# Tuning a nanobody against a cupin protein

The target is a cupin domain-containing protein from Falsiroseomonas.

Target sequence: MDRTAFEAALPRAGFTESVGQDLPAGDTTPEHSHNFDARLLILSGSLILESGGTRRSYGPGEVFEVPRDTPHAEIAGATGVSYIAGRRR

Starting nanobody, numbered sequentially along the chain: EVQLVESGGGLVQTGDSLRLSCAASGSTDKMKDAAWFRQAPGKQRELVARVTSGGSTDYADFAKVRFTISRDTAKQTVYLQMSSLRPEDTAVYYCAVDISVDLYWGQGTQVTVSS

Backbone model:
Amino acid sequence: MDRTAFEAALPRAGFTESVGQDLPAGDTTPEHSHNFDARLLILSGSLILESGGTRRSYGPGEVFEVPRDTPHAEIAGATGVSYIAGRRR
Amino acid sequence: EVQLVESGGGLVQTGDSLRLSCAASGSTDKMKDAAWFRQAPGKQRELVARVTSGGSTDYADFAKVRFTISRDTAKQTVYLQMSSLRPEDTAVYYCAVDISVDLYWGQGTQVTVSS
Repeated sequence: MDRTAFEAALPRAGFTESVGQDLPAGDTTPEHSHNFDARLLILSGSLILESGGTRRSYGPGEVFEVPRDTPHAEIAGATGVSYIAGRRR
Repeated sequence: EVQLVESGGGLVQTGDSLRLSCAASGSTDKMKDAAWFRQAPGKQRELVARVTSGGSTDYADFAKVRFTISRDTAKQTVYLQMSSLRPEDTAVYYCAVDISVDLYWGQGTQVTVSS
């Protein structure tokens, strides 16, 4: 999915906020949760999502969600990661 | 168990060339994105070059002319061809590779460039 289409779809699904992030290779966000639903689009690189003792890797153009109150950790891949995250409260 | 083995480092003179290799073993999964980093004594680790699974490359400014990243997916190996080496290139060189859902780092290979 391209960035323009992703951002255009966010308000219709109730995601009223969005943030962009660029993280260097191997940068780690330790396990945490949040009280909003998140929907992410990977723009470049990869993001490794660890949740429930399992890992999933997401690359460019992939979209995924992390529901509210879901413990997860994030690791930027070998080339770093750039992404946009929508938030739904 | 996945292992990354860097090789090809050593002591060379200013102006010499070296090719670093980073070979992955212990996995049947394909190598995805890969990068080379370096760290000189007392400095932070810095990106040298990166290559995506799709083949796109990107280089740090100091590396753009003198270094080339490449890979051989059949051998699960990433290379860094370094030419016109300078004393400032002296560092431990590390590879990083995405395989399946994990990021792996090599233990590093020393490159020393004398005047």

Every structure and binding effect here is computed by a model, not measured.

## CDR3 and target R55

Is G54S/D58G/V101A/L103I a predicted downgrade from the template, our best nanobody so far? Binder G54 and D58 make no steady contact, V101 rests against target R55, R56 and S57, and L103 against target G77 and A78.

Result: Yes, a downgrade. A101 loses target S57, I103 keeps the leucine's partners, and S54 and G58 stay out of contact. The lost packing might matter, but none of the four mutations can be singled out.

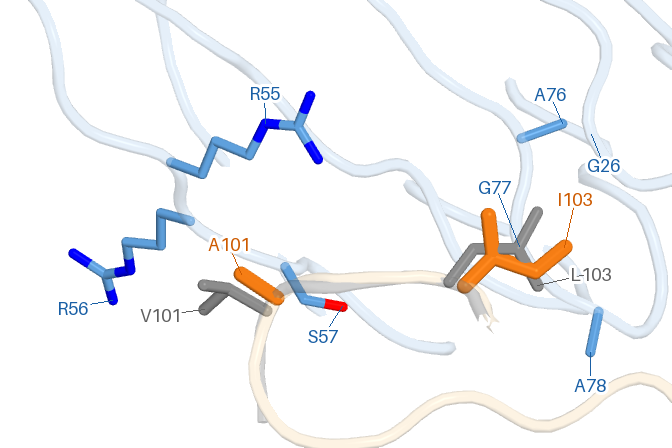
L103I and V101A near target R55–S57, G77 and A78, with old side chains gray, new ones orange and target residues blue. These views use one predicted model apiece and draw its polar contacts as dashes; some don't hold up in repeat predictions, and the text doesn't count them.

What is the predicted binding consequence of A35D/D102F? Binder A35 grazes target A78, and D102 forms a salt bridge with target R55.

Result: Decline, and a steep one. The model cannot place this variant with confidence. Phenylalanine cannot form the salt bridge, and aspartate brings charge close to a nonpolar methyl group, so either mutation could be responsible.

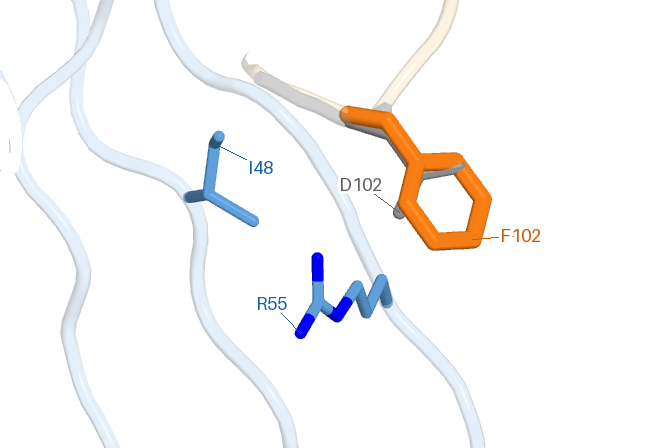
D102F overlaid on the template's pose, beside target I48 and R55.

Suppose we swap in D102Y alone, replacing that same salt bridge partner of target R55. Would predicted binding get an upgrade?

Result: Yes, an upgrade, and D102Y enters the template. Y102 lies against target R55, and the backbone of binder V101 gains a hydrogen bond to that arginine. Aromatic rings pair well with arginine's flat, charged end, and this packing plus the new bond probably outweighs the lost salt bridge.

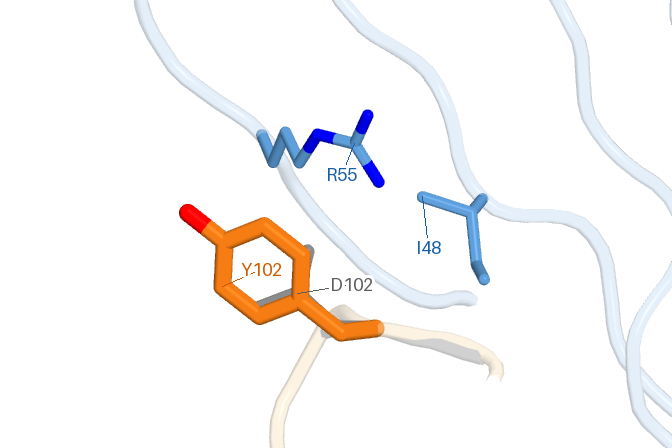
D102Y beside target I48 and R55.

Should D33A/S100Q/V101I/Y102L count as a predicted downgrade? Binder D33 hydrogen-bonds to target T79, and S100 brushes target S57. V101 lies against target R55 and R56 with its backbone bond to R55, which Y102 also touches.

Result: Yes, a large downgrade, with no reliable binding pose. The variant removes a hydrogen-bonding side chain and an aromatic ring from separate patches, so the damage may have several sources.

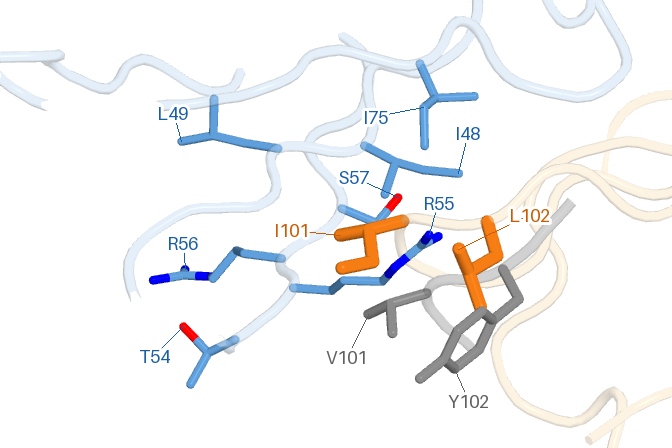
V101I and Y102L overlaid on the template's pose, near target I48 and R55–S57.

Which word describes the expected effect of K30P/D33N/Y102D/L103S on binding? Binder K30 has no lasting contact, D33 bonds to target T79, Y102 leans on target R55, and L103 covers target G77 and A78.

Result: Decline, a severe one, leaving the pose uncertain. Y102D undoes the earlier gain, serine offers less nonpolar surface than leucine, and proline restricts the CDR1 backbone. Their individual effects can't be separated.

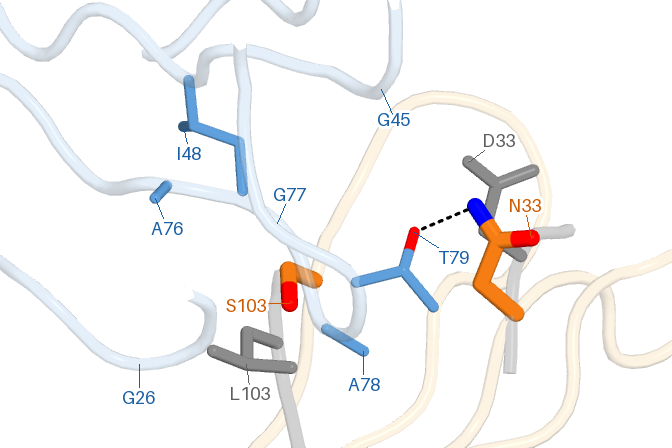
L103S and D33N near target G77, A78 and T79.

## CDR3 beside target A78

Would V97L be a predicted upgrade? Binder V97 only skims target A78.

Result: No, a downgrade. L97 touches the target just as lightly, so the contacts don't explain the drop.

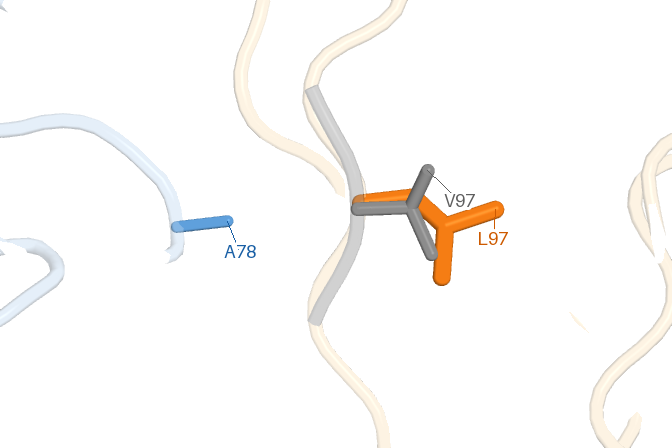
V97L beside target A78.

Does the model consider D98H a downgrade? Binder D98 hydrogen-bonds to target S46 and the backbone of target A78, while nestling against G77 and A78.

Result: Yes, a major downgrade, and no dependable pose emerges. Aspartate's compact carboxylate can accept hydrogen bonds from a hydroxyl and a backbone amide at once. Histidine is polar too, but its ring probably cannot reproduce that geometry.

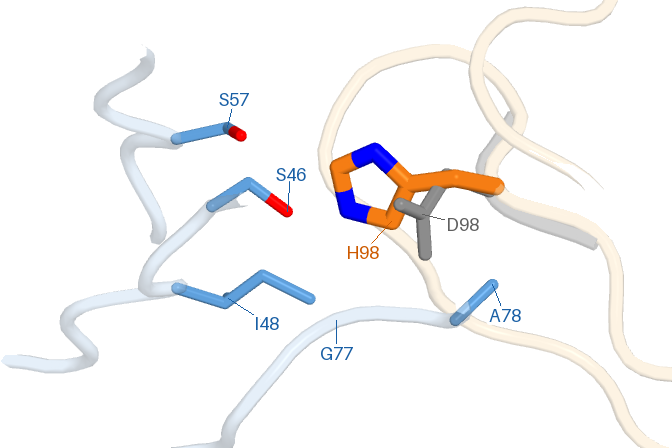
D98H overlaid on the template's pose, near target S46, G77 and A78.

What is D98L predicted to do to binding? It replaces the same aspartate, with its bonds to target S46 and A78.

Result: Decline, by a wide margin, again without a trustworthy pose. Leucine has roughly aspartate's branched shape, but its side chain cannot hydrogen-bond. That suggests filling the space is not enough here.

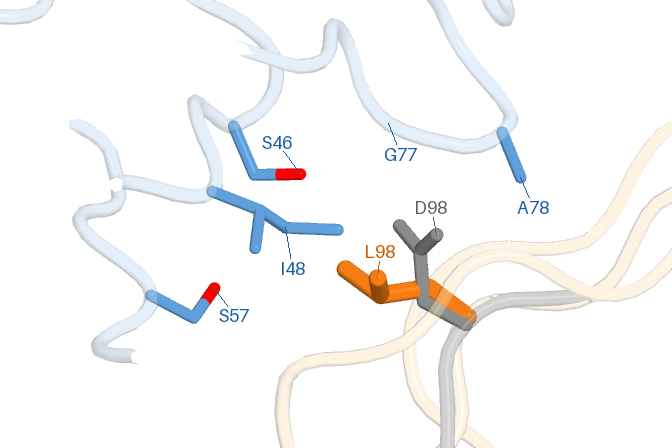
D98L overlaid on the template's pose, near target S46, G77 and A78.

Suppose we try V97I, at the binder valine that grazes target A78. Is an upgrade expected?

Result: No, more of a wash, so the template keeps valine. I97 makes the same faint contact. Isoleucine branches next to the backbone as valine does, while leucine branches farther out, so this position may matter through the loop's shape.

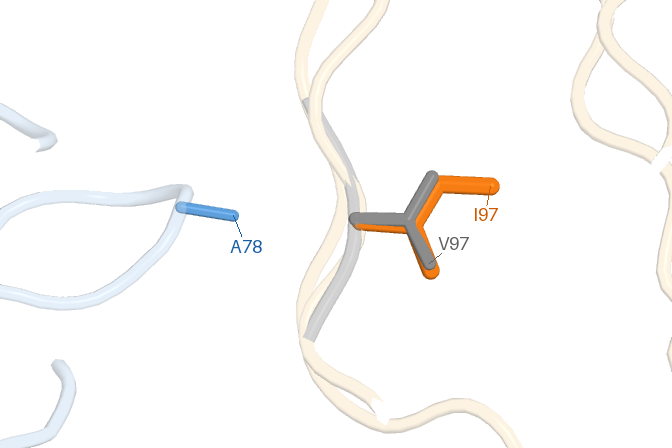
V97I beside target A78.

Is A34N/D98V/Y102W/L103Y a downgrade in predicted binding? Binder A34 lightly touches target A78 and T79, and D98 bonds to target S46 and A78. Y102 meets target R55, and L103 meets target G77 and A78.

Result: Yes, a heavy downgrade, with no convincing placement. Given the single mutations at binder position 98, losing the aspartate may be enough to explain it. The other three mutations can't be judged separately.

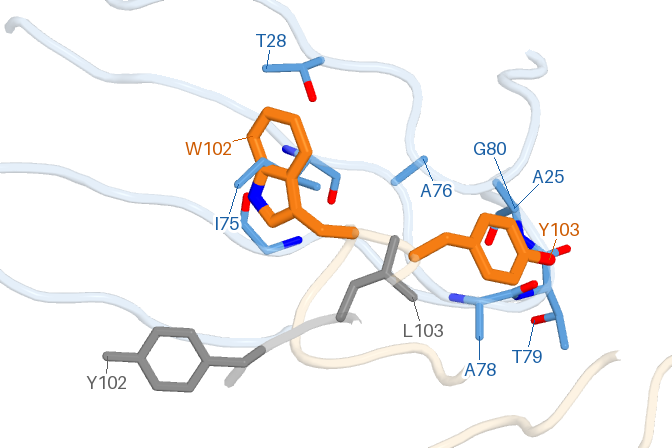
Y102W and L103Y overlaid on the template's pose, near target A25, I48, I75 and A78.

## CDR1 and target T79

What verdict sums up the modelled effect of D33E on binding? Binder D33 sits against target T79 and hydrogen-bonds to it.

Result: Decline, and a sharp one. The model no longer settles on a pose. Glutamate keeps the charge but adds one carbon of reach, which suggests that side-chain length matters at this contact.

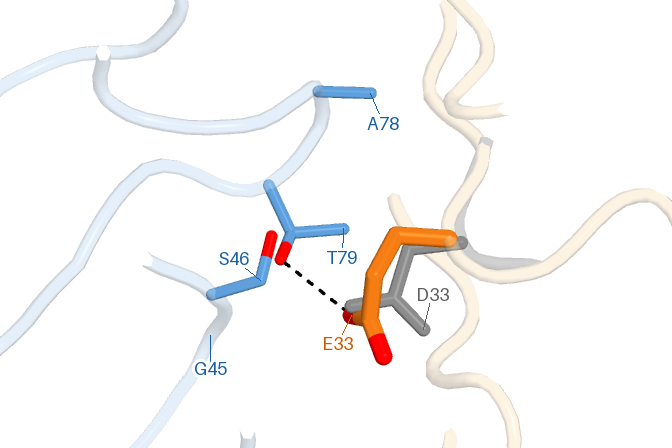
D33E near target S46, A78 and T79.

If we swap in D33S/A34V/A96P/V97L, is that a predicted upgrade? Binder D33 bonds to target T79, A34 skims target A78 and T79, A96 rests on target A78, and V97 just reaches it.

Result: No, a large downgrade, and the pose is in doubt. V97L was already unfavorable alone. Serine may also be too short for target T79, and proline may distort the base of CDR3, though neither is tested by itself.

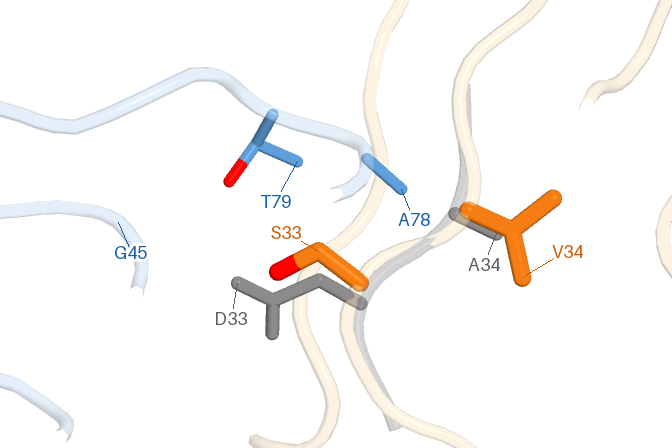
D33S and A34V overlaid on the template's pose, near target G45, A78 and T79.

Should we expect T28S/D33N/V101A/Y102S to be a downgrade for binding? Binder T28 has no steady partner, and D33 bonds to target T79. V101 touches target R55 and R56, bonding to R55 through its backbone, and Y102 lies against that arginine.

Result: Yes, a downgrade. S28 stays out of contact, while N33 and A101 keep their packing but lose their hydrogen bonds. S102 hydrogen-bonds to target R55 in place of the ring's packing. Since tyrosine helped on its own, its removal is a plausible cause.

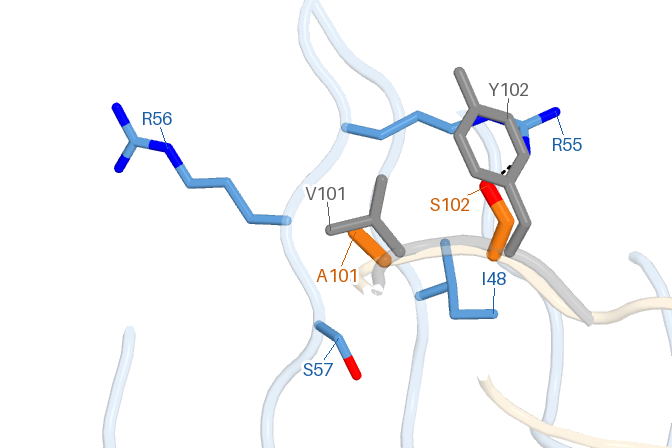
V101A and Y102S near target I48 and R55–S57.

How is D33N/V51E predicted to affect binding? Binder D33 packs against and bonds to target T79, which V51 in CDR2 only brushes.

Result: Improvement, and both mutations join the template. N33 keeps the packing and the hydrogen bond this time, while E51 remains marginal. Asparagine matches aspartate's length, so this contact apparently doesn't need a negative charge. The unchanged contacts don't reveal which mutation brings the gain.

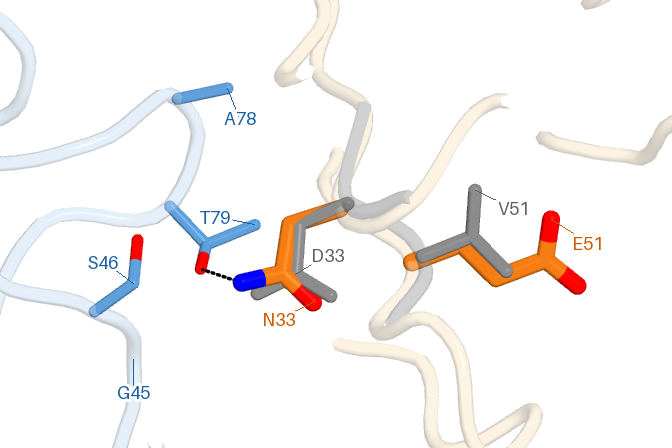
D33N and V51E near target S46, A78 and T79.

## The loops around the contact patch

Would swapping in K32G/T52D/S53A/V101A upgrade predicted binding? Binder K32, T52 and S53 have no persistent contacts. V101 lies against target R55 and R56, with a backbone hydrogen bond to R55.

Result: Yes, an upgrade, and all four are carried forward. A101 keeps the packing and the bond, which needs no particular side chain, while the other three stay clear of the target. The contacts don't account for the gain. V101A also appeared in two weaker variants, so it can't simply be given the credit.

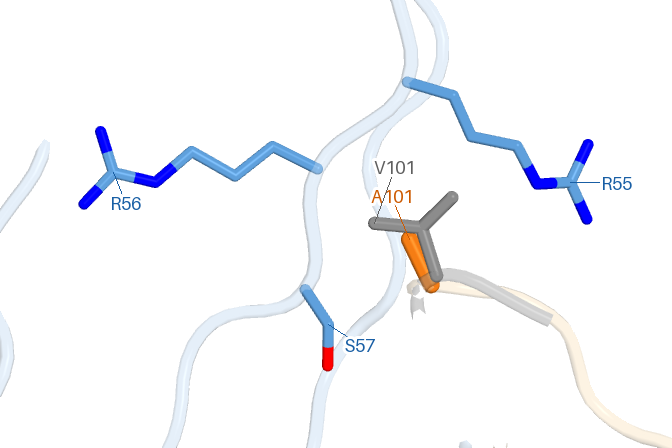
V101A beside target R55, R56 and S57.

Is T28S alone a predicted downgrade? Binder T28, in CDR1, makes no regular contact with the target.

Result: No, essentially a lateral move, and the template is unchanged. S28 finds no partner either, so removing a methyl group here probably goes unnoticed at the interface.

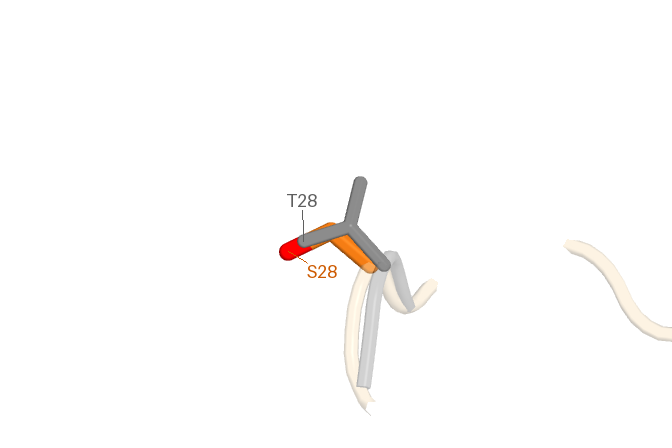
T28S, with no target residue close enough to draw.

Which word captures the predicted binding consequence of S100G? In the current template, binder S100 has no steady target contact.

Result: None, or close to it, so serine stays. G100 grazes target S57, apparently too lightly to matter.

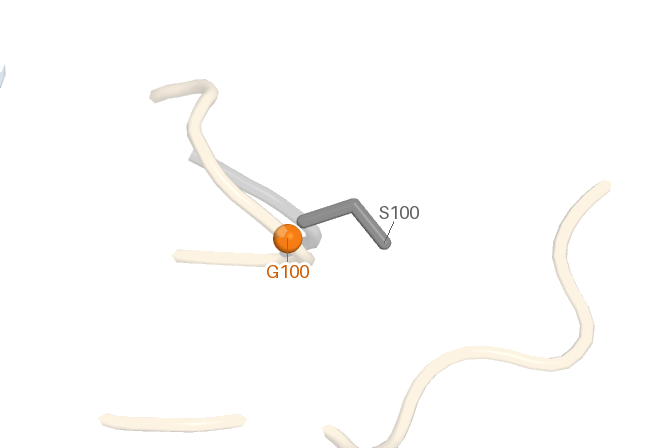
S100G, with no target residue near enough to show.

## The whole interface

The best design carries K32G/D33N/V51E/T52D/S53A/V101A/D102Y. Its predicted binding is far better than the starting nanobody's, although the modelled interface is only moderately confident.

Final sequence: EVQLVESGGGLVQTGDSLRLSCAASGSTDKMGNAAWFRQAPGKQRELVAREDAGGSTDYADFAKVRFTISRDTAKQTVYLQMSSLRPEDTAVYYCAVDISAYLYWGQGTQVTVSS

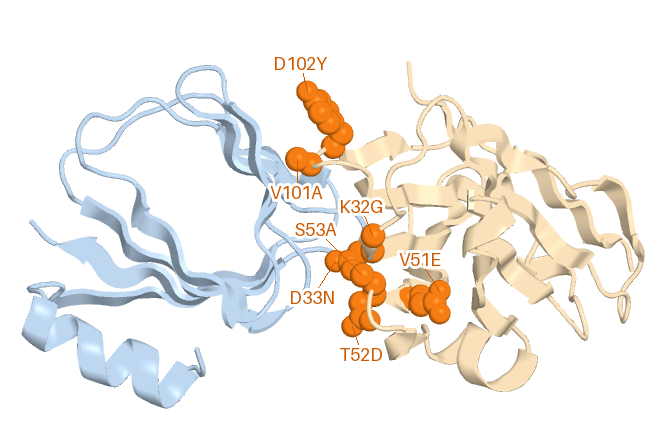
The final complex, with the target pale blue, the binder pale orange and side chains that differ from the start as orange spheres.

So what does this target want? At its loop residues S46 and G77–T79, the predictions favor short, precisely placed polar side chains. Binder D98 bonds to target S46 and the A78 backbone, and neither histidine nor leucine can stand in. Binder position 33 suits asparagine or aspartate against target T79, while the longer glutamate is best avoided.

At the target strand carrying R55 and R56, the predictions favor tyrosine at binder position 102 over the original salt bridge. Alanine or valine can sit at binder position 101, whose backbone bonds to the arginine.

The remaining contacts come from binder A96 and L103 against target A78, R50 bonding to the target T79 backbone, and F37 against target A25. None is mutated alone, so keeping them is the cautious choice. Finally, the predictions favor valine or isoleucine over leucine at binder position 97, even though it hardly reaches the target.